# Substitutions in a minibinder against a RimJ/RimL-family N-acetyltransferase

The target is a protein N-acetyltransferase of the RimJ/RimL family, from Bacillota.

Target sequence: MAYEVRRAVKDDAKALANIIVESWRSAYSKIIPEDEIIRFLDKDRRQKQFEKFIEDGEIVLIGIHDGVPCGLVFANKGNDEQLEDCGSIYSMYLLKEYWGKGLATQLMDSVIKILKDEGCKQVSLWVYEANVRARRFYEKCGFGFDGTKKYSHFSNKPVELRYKRQI

Starting binder sequence: MSRKAKRVVEILLDQGKEEMAEVAVGAFDFWGLDKDDSLDNIPEVLEEVYDLYLFHYDFLMLKARKLRR

Here is the predicted structure of the unmutated complex.
Amino acid sequence: MAYEVRRAVKDDAKALANIIVESWRSAYSKIIPEDEIIRFLDKDRRQKQFEKFIEDGEIVLIGIHDGVPCGLVFANKGNDEQLEDCGSIYSMYLLKEYWGKGLATQLMDSVIKILKDEGCKQVSLWVYEANVRARRFYEKCGFGFDGTKKYSHFSNKPVELRYKRQI
Amino acid sequence: MSRKAKRVVEILLDQGKEEMAEVAVGAFDFWGLDKDDSLDNIPEVLEEVYDLYLFHYDFLMLKARKLRR
């Protein structure tokens, strides 16, 4: 179970698009309406978006096992809530066969180190209330629900919870 | 702001889509959706803004809110 975790480069964008599209099917089938999930499954659009994120220096990490890309995290040292010294994790996705095998922890540890090095004192993320597996993982990583909720923009308005951790 | 960006924001505001219009501001700044100032591809740009609104909202709101200092 040795994983390579590194900063993604532009040539990784196709692999990142494959990971996130496949992971969305597994993660959100009971949370997000199917027609909106299907819109997300446009691999060409996801690839172009990752190319842009990487090209502009955003924090994009890729996890690799035996040469096979299998996980990602997307983050920024800022946040949209004007929280002081607080980074944001926008996405963390793994191919389903890598769940519960240490990859998510290694991706998390790697992105936290980058955010610390960028001067962050805390990190926030949004997680669907209904995504019990993800919430349990973040709690294990030292995140806690901070009492802030919002509605997602999908047509059924699923609830998102803000989780934060000191770092 | 470019003529294309102003047109996209105007369309969205006319439709009452204030949050999506704010996403559009962040998207034009960050994504360079107005590489040319042509109005020929407005429907395609609106589709890209809608995708970003659904799937990258929090990131683009960070970008848009930094512009309003």
């Amino acid at each position: 179970m040795a994983y390579e975790v590194r900063r993604a480069v532009k040539d990784d964008a196709k692999a990142l698009a494959n990971i996130i599209v496949e992971s969305w099917r597994s993660a959100y089938s009971k949370i997000i309406p199917e027609d909106e999930i299907i819109r997300f499954l446009d691999k060409d659009r996801r690839q172009k978006q990752f190319e842009k994120f990487i090209e502009d220096g955003e924090i994009v990490l890729i996890g690799i096992h035996d040469g096979v890309p299998c996980g990602l995290v997307f983050a920024n040292k800022g946040n949209d809530e004007q929280l002081e010294d607080c980074g944001s994790i926008y996405s963390m996705y793994l191919l389903k066969e890598y769940w519960g095998k240490g990859l998510a922890t290694q991706l998390m540890d790697s992105v936290i180190k980058i955010l610390k090095d960028e001067g962050c004192k805390q990190v926030s993320l949004w997680v669907y209330e209904a995504n019990v597996r993800a919430r349990r993982f973040y709690e294990k990583c030292g995140f806690g629900f901070d009492g802030t909720k919002k509605y997602s923009h999908f047509s059924n308005k699923p609830v998102e919870l803000r989780y934060k951790r000191q770092i | 702001m470019s003529r294309k960006a102003k047109r996209v924001v105007e369309i969205l505001l006319d439709q009452g889509k204030e949050e999506m219009a704010e996403v559009a501001v962040g998207a034009f700044d960050f994504w360079g959706l107005d590489k040319d100032d042509s109005l020929d591809n407005i429907p395609e740009v609106l589709e890209e803004v809608y995708d970003l609104y659904l799937f990258h909202y929090d990131f683009l709101m960070l970008k848009a809110r930094k512009l309003r200092r």

No experiment stands behind the structures or binding outcomes described here; all are computed predictions.

## Variant 1: F30E/D51L/L62H

For the F30E/D51L/L62H variant, predicted affinity falls sharply relative to its parent, the starting design. In the parent, binder Phe30 rests against target Phe53 and Asp56. Binder Asp51 forms a salt bridge with target Arg46 and a hydrogen bond with target Gln49, while binder Leu62 lies along target Asn76, Gly78 and Asn79.

The variant cannot be placed reliably on the target, so its contacts are unknown. Losing an aromatic contact and a charge pair could both hurt, but their effects cannot be separated. The starting design remains the parent.

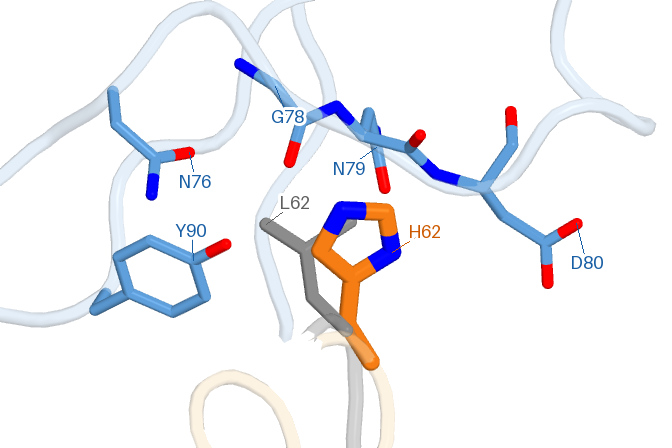
L62H near target Asn76, Gly78 and Asn79, with the old side chain in gray, the new one in orange and target residues in blue. Each close-up shows one of several predicted models, with close polar atoms joined by dashes; the description keeps to bonds found in a majority of the models.

## Variant 2: F30V/Y50E/F59A

Given F30V/Y50E/F59A, the variant is expected to fall short of the parent in binding. Binder Val30 keeps a backbone hydrogen bond to target Lys52 but no longer reaches target Phe53 or Asp56. Binder Ala59 still meets target Phe74 and Tyr90, yet loses the ring's contacts with target Phe53 and Glu58.

Binder Glu50 forms a salt bridge with target Arg39, where tyrosine had rested, but binder Glu47 loses its own bridge to that arginine. Trading one charge pair for another probably does little to offset the thinner packing.

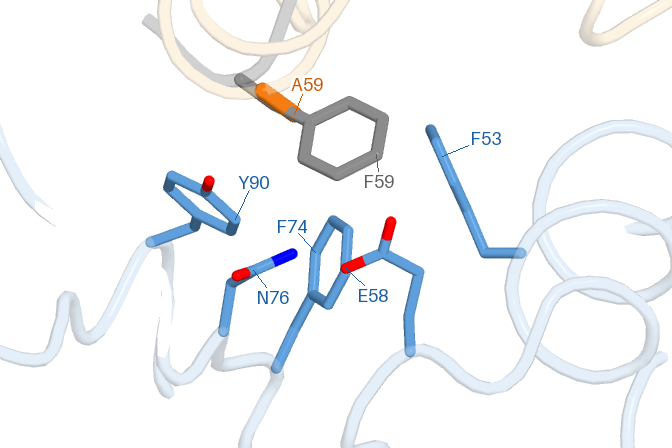
F59A among target Phe53, Glu58, Phe74 and Tyr90.

## Variant 3: F55M/L62R

F55M/L62R is predicted to stabilize the complex. Binder Met55 keeps the phenylalanine's contacts with target Trp24 and Phe40, and exchanges target Arg39 and Phe154 for Arg46. Where binder Leu62 simply lay against a polar surface, Arg62 makes a salt bridge with target Asp80 and a hydrogen bond with target Ser88.

A long, positively charged hydrogen-bond donor seems well suited to that patch, although this variant does not isolate its effect. Both substitutions pass into the new parent.

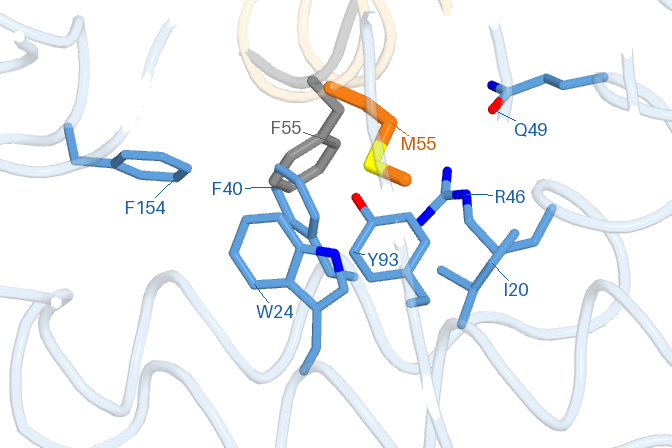
F55M beside target Trp24, Phe40, Arg46 and Phe154.

## Variant 4: W31D

Adding W31D to the binder is expected to make binding tighter. Binder Trp31 covers target Gln49, Lys52 and Phe53, whereas Asp31 has no lasting contact with the target, so the local contacts do not explain the gain.

Elsewhere, binder Tyr53 and Leu54 gain backbone hydrogen bonds to target His153, and binder Met55 reaches target Ile20. Removing the bulky indole may let the binder settle a little differently. This variant becomes the parent.

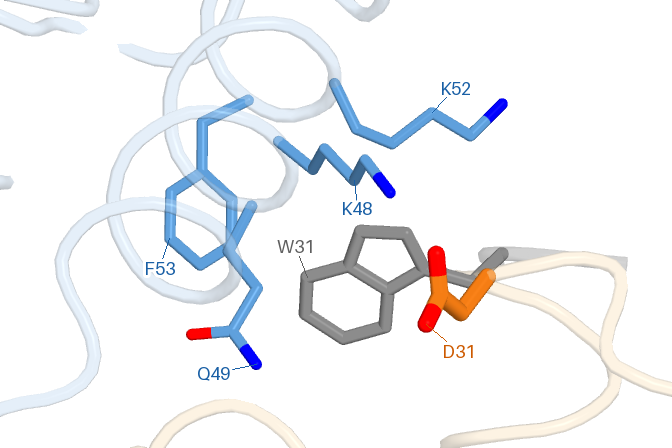
W31D facing target Gln49, Lys52 and Phe53.

## Variant 5: H56N/R62N

With H56N/R62N, computed affinity drops far below the parent's. Binder Asn56 preserves the histidine's hydrogen bond to target Gln49 but loses its contact with target Phe53.

In this parent, binder Arg62 lies against target Asp80 and hydrogen-bonds to target Ser88 and the backbone of Gly78. The shorter, neutral Asn62 instead meets target Asn79 and bonds to target Tyr90. The backbone bonds to target His153 also disappear. Polarity alone appears insufficient to replace this pair of side chains.

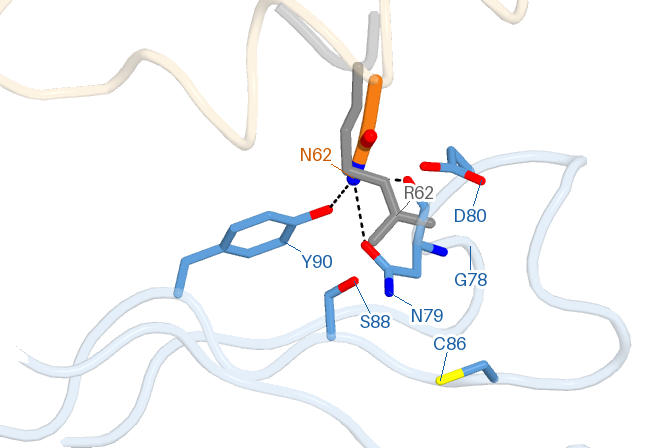
R62N near target Gly78, Asn79, Asp80, Ser88 and Tyr90.

## Variant 6: F30I/M55A/R69K

Given F30I/M55A/R69K, the variant is expected to bind far less well than the parent. Before the change, binder Phe30 touches target Lys52 and Phe53, binder Met55 nestles among target Ile20, Phe40 and Arg46, and binder Arg69 pairs with target Glu81.

No trustworthy bound arrangement emerges for the variant. Alanine at binder position 55 would plausibly leave a largely hydrophobic site underfilled, but the other substitutions may share the blame.

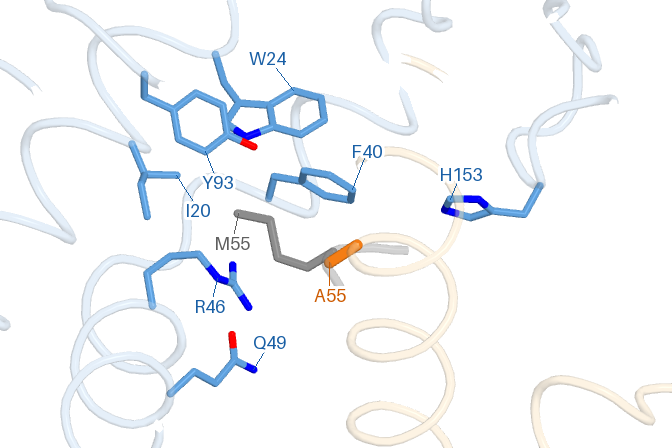
M55A, with the variant laid onto the parent's pose, near target Ile20, Trp24, Phe40 and Arg46.

## Variant 7: L52I/R65Y

The modelled outcome of L52I/R65Y is a strongly destabilized complex. In the parent, binder Leu52 leans on target Gln49, and binder Arg65 only grazes target Glu81.

The variant's placement is uncertain, and these modest contacts do not explain so large a loss. Isoleucine branches close to the backbone and favors helices less than leucine does, so one possibility is a disturbance of the binder's third helix, which holds both positions.

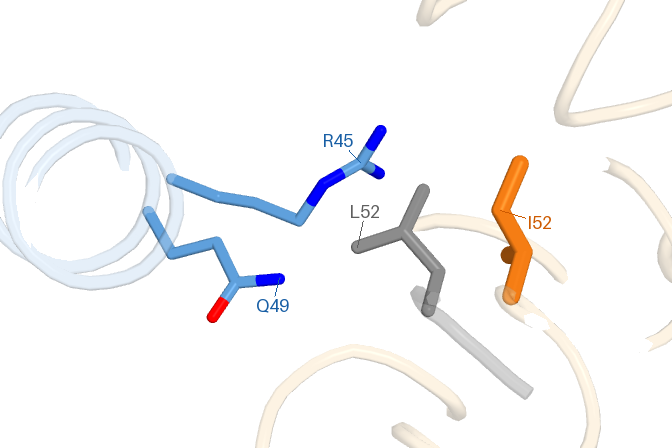
L52I beside target Arg45 and Gln49.

## Variant 8: M55F

Adding M55F is predicted to weaken binding. Binder Met55 contacts target Ile20, Phe40 and Arg46, while the restored phenylalanine contacts target Trp24, Arg39, Phe40 and Phe154.

This single substitution shows that methionine is preferred in this particular parent, perhaps because a flexible chain adapts to the site more easily than a rigid ring. Having aromatic neighbors does not guarantee that an aromatic residue will do better. The parent keeps Met55.

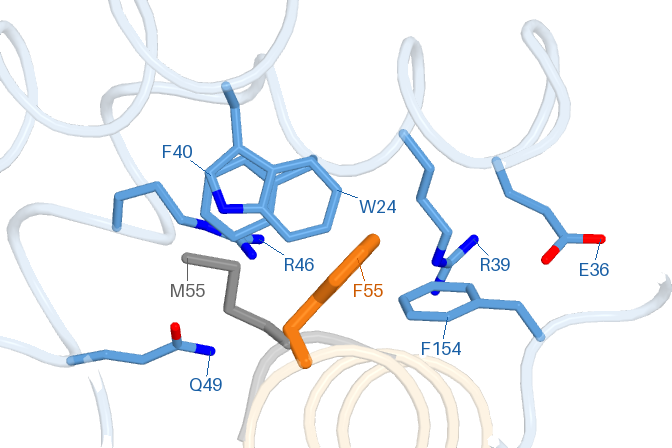
M55F among target Trp24, Arg39, Phe40 and Phe154.

## Variant 9: F30Y/R62S/R69K

For F30Y/R62S/R69K, predicted affinity falls steeply. Binder Tyr30 retains the contacts with target Lys52 and Phe53. Binder Ser62, however, only skims the surface and loses the arginine's hydrogen bonds to target Gly78 and Ser88, while binder Lys69 gives up the salt bridge to target Glu81.

A new bridge from binder Lys63 to target Glu58 does not rescue the variant. The contacts suggest that the two lost arginines matter more than the added hydroxyl.

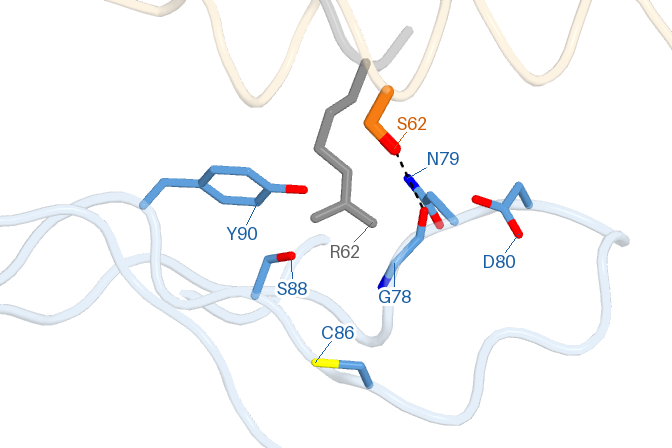
R62S near target Gly78, Asp80, Ser88 and Tyr90.

## Variant 10: E48R/F59Y/K66R

The E48R/F59Y/K66R variant is expected to fall far short of the parent in binding. Binder Glu48 forms a salt bridge with target Arg45, and Arg48 puts a positive charge beside it instead. Nearby pairings shift too: binder Asp51 leaves target Arg46 for Arg39, which loses its bridge to binder Glu47.

Binder Tyr59 keeps the ring's contacts and adds a hydrogen bond to target Glu58, while binder Arg66 loses a marginal contact with target Asn79. Charge reversal against an arginine-rich surface is the likeliest cause, though it is not tested alone.

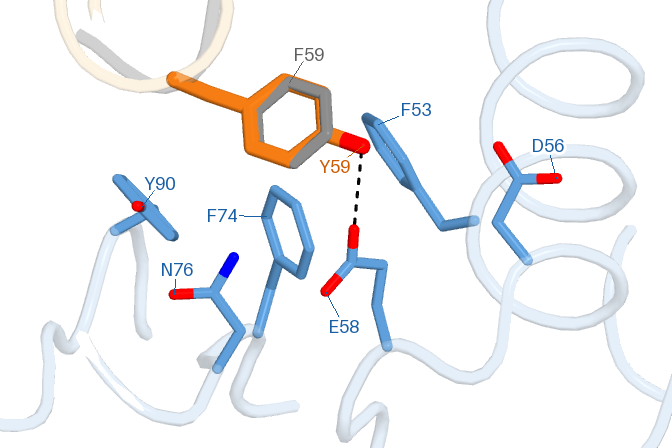
F59Y among target Phe53, Glu58, Phe74 and Tyr90.

## Variant 11: Y57A

Y57A destabilizes the modelled complex. Binder Tyr57 rests against target His153, which alanine can scarcely reach. Its neighbor, binder Asp58, also loses a salt bridge to target Lys150.

Binder Leu54 picks up contact with target His153, and binder Asp58 no longer sits near the like charge of target Glu160, but these changes do not compensate. The tyrosine may both cover the histidine and help position this stretch of helix.

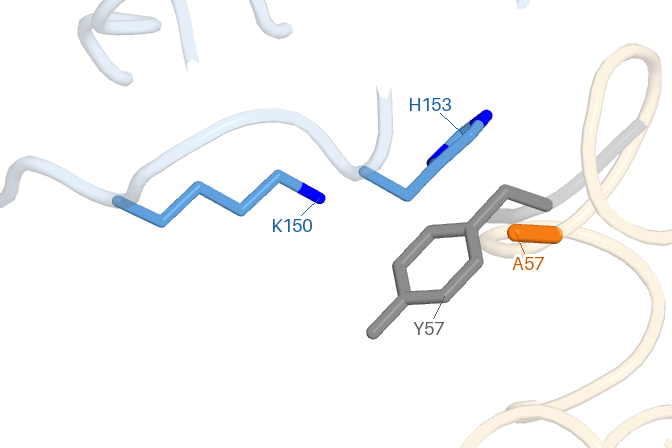
Y57A beside target Lys150 and His153.

## Variant 12: D58P/R62N

Introducing D58P/R62N is expected to make binding much weaker. Binder Pro58 still touches target Tyr90 but cannot replace the aspartate's salt bridge to target Lys150. Proline also lacks the backbone amide hydrogen that a helix uses, so it may distort the third helix.

Binder Asn62 again trades the bonds to target Gly78 and Ser88 for one to Tyr90. Both variants containing R62N fare poorly, but each carries another plausible liability.

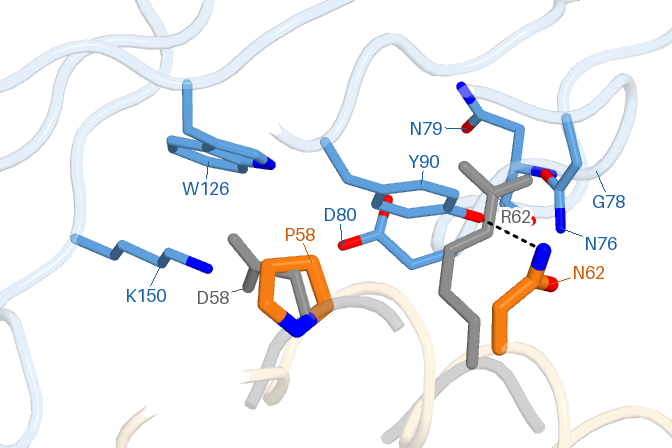
R62N and D58P near target Gly78, Asp80, Tyr90 and Lys150.

## Variant 13: F30R/E48N

For F30R/E48N, computed affinity is far lower than the parent's. The substitutions remove the binder ring that lies against target Lys52 and Phe53, along with the acid that pairs with target Arg45.

The prediction does not settle on a binding geometry, so any explanation rests on the parent. Binder Arg30 could be repelled by target Lys52, and neutral Asn48 on the binder cannot form a salt bridge.

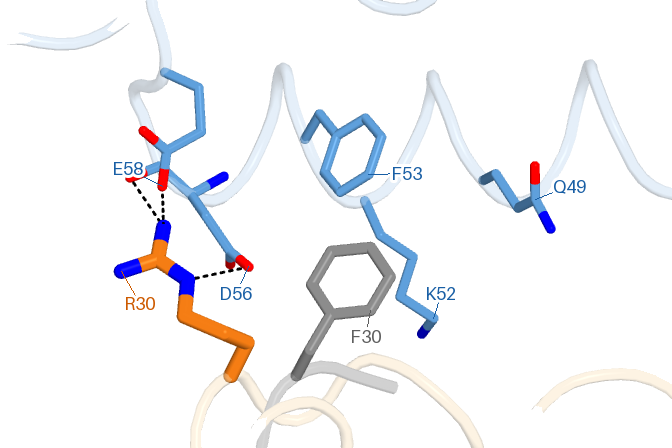
F30R near target Lys52, Phe53 and Asp56.

## Variant 14: L52H

Given L52H, the variant is expected to trail the parent in binding by a wide margin. Binder Leu52 contacts target Gln49, but where histidine would sit is unclear because the complex cannot be modelled with confidence.

Here the loss belongs to one substitution. Together with the variant containing L52I, it suggests that leucine has a structural role, perhaps in the binder's own packing, beyond its small contact with the target.

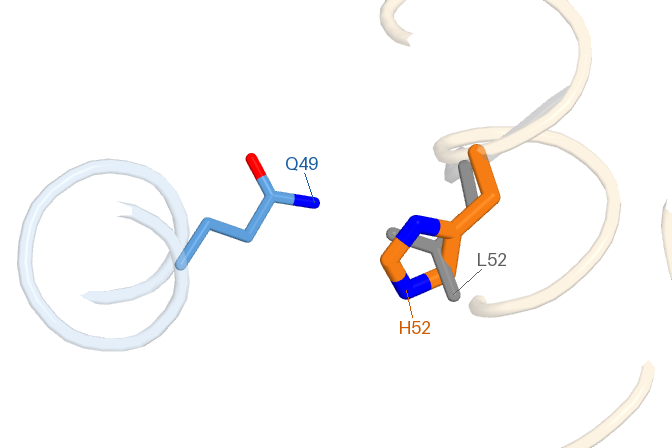
L52H beside target Gln49.

## Variant 15: M55W/H56L

M55W/H56L is predicted to destabilize the complex severely. In the parent, binder Met55 fits against target Ile20, Phe40 and Arg46, while binder His56 hydrogen-bonds to target Gln49 and touches target Phe53.

The new contacts cannot be assigned reliably. Tryptophan may be too bulky for the methionine's site, and leucine's side chain cannot supply the histidine's hydrogen bond. Either could contribute.

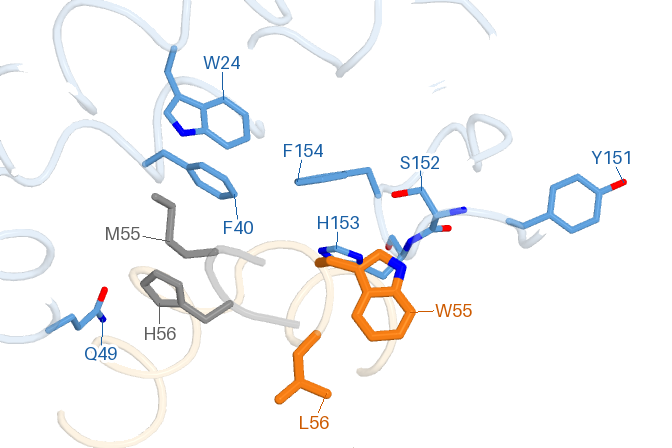
M55W and H56L, with the variant laid onto the parent's pose, near target Trp24, Phe40, Gln49 and Phe154.

## Variant 16: L54Q/R62H

Adding L54Q/R62H is expected to loosen binding greatly. Binder Gln54 stays against target Phe40 and Phe154 and touches His153, but loses the leucine's contact with target Arg39 and its backbone bond to target His153. Binder His62 only brushes target Gly78 and Tyr90, without the arginine's hydrogen bonds.

A polar amide beside aromatic rings and a shorter reach at binder position 62 are both plausible costs. The parent is still variant 4.

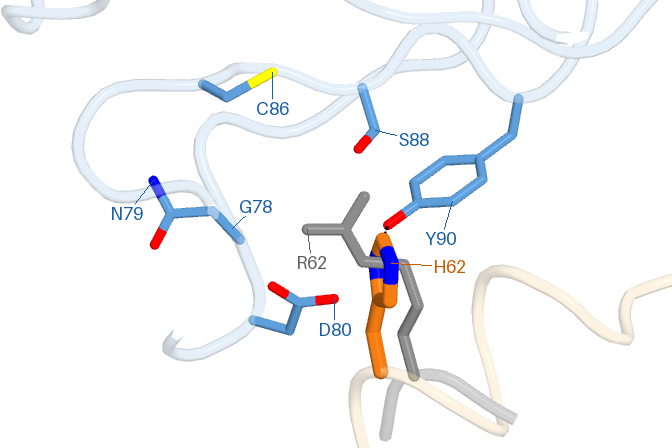
R62H near target Gly78, Asp80, Ser88 and Tyr90.

## Variant 17: M20E/D31F/M55F

For M20E/D31F/M55F, predicted affinity rises above the parent's. Unlike Asp31, binder Phe31 lies against target Gln49, Lys52 and Phe53, and neighboring binder Phe30 regains target Asp56. Binder Phe55 keeps target Phe40 and exchanges target Ile20 and Arg46 for Trp24, Arg39 and Phe154. Binder position 20, in the second helix, makes no persistent target contact as either residue.

Since M55F alone is unfavorable, the gain appears to depend on M20E, D31F or both. The contacts point toward Phe31, which may cover the patch more comfortably than tryptophan did, but an indirect effect of Glu20 remains possible. All three substitutions are kept.

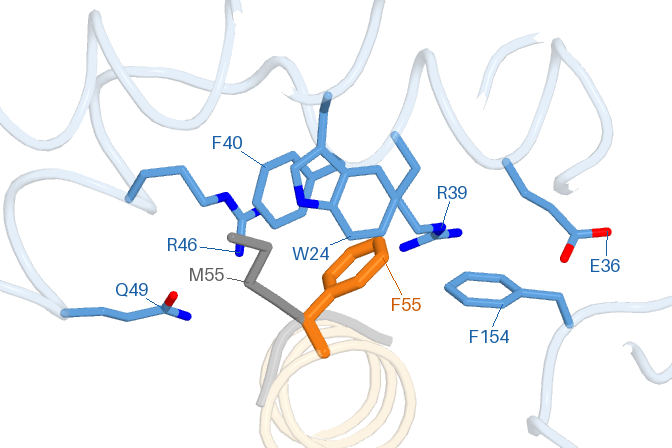
M55F beside target Trp24, Arg39, Phe40 and Phe154.

## The final design: M20E/W31F/L62R

Variant 17 is the best design overall. It is predicted to bind far better than the starting design, and its interface is modelled with confidence. Because binder position 55 returns to phenylalanine, the net change is M20E/W31F/L62R.

Final binder sequence: MSRKAKRVVEILLDQGKEEEAEVAVGAFDFFGLDKDDSLDNIPEVLEEVYDLYLFHYDFLMRKARKLRR

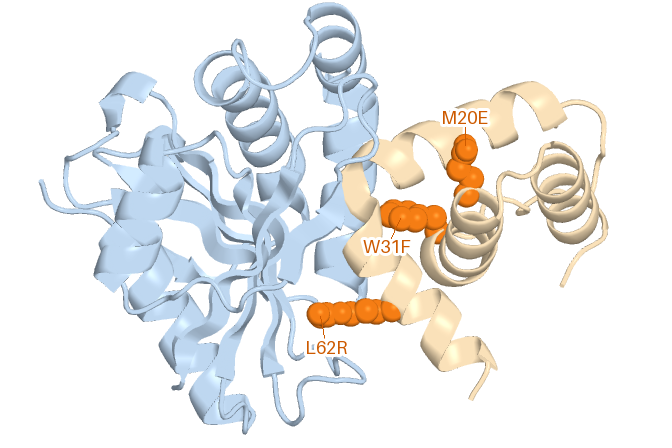
The whole final complex, with the target in pale blue, the binder in pale orange and side chains that differ from the start as orange spheres.

## What this target wants from a binder

The predictions favor a hydrophobic center on the binder's third helix. Binder Leu54 meets target Phe154, and binder Phe59 sits among target Phe53, Phe74 and Tyr90. Binder position 55 takes phenylalanine or methionine against target Phe40, with methionine ahead in the only direct comparison. From the second helix, binder Phe30 and Phe31 cover target Lys52 and Phe53, although tryptophan at position 31 does worse than aspartate.

Around that center, the predictions favor complementary charges. Binder Glu47, Glu48 and Asp51 face target Arg39, Arg45 and Arg46, and binder Asp58 pairs with target Lys150. Binder Arg62 reaches target Asp80 and Ser88, and binder Arg69 pairs with target Glu81. They also favor keeping binder Leu52 and His56 beside target Gln49, and binder Tyr57 against target His153.

Single substitutions argue against histidine at binder position 52 and alanine at 57. Combined substitutions, which give less certain evidence, argue against shortening Arg62, removing or reversing the acids at 48 and 51, charging position 30, making 54 polar, and placing alanine or tryptophan at 55, proline at 58 or alanine at 59.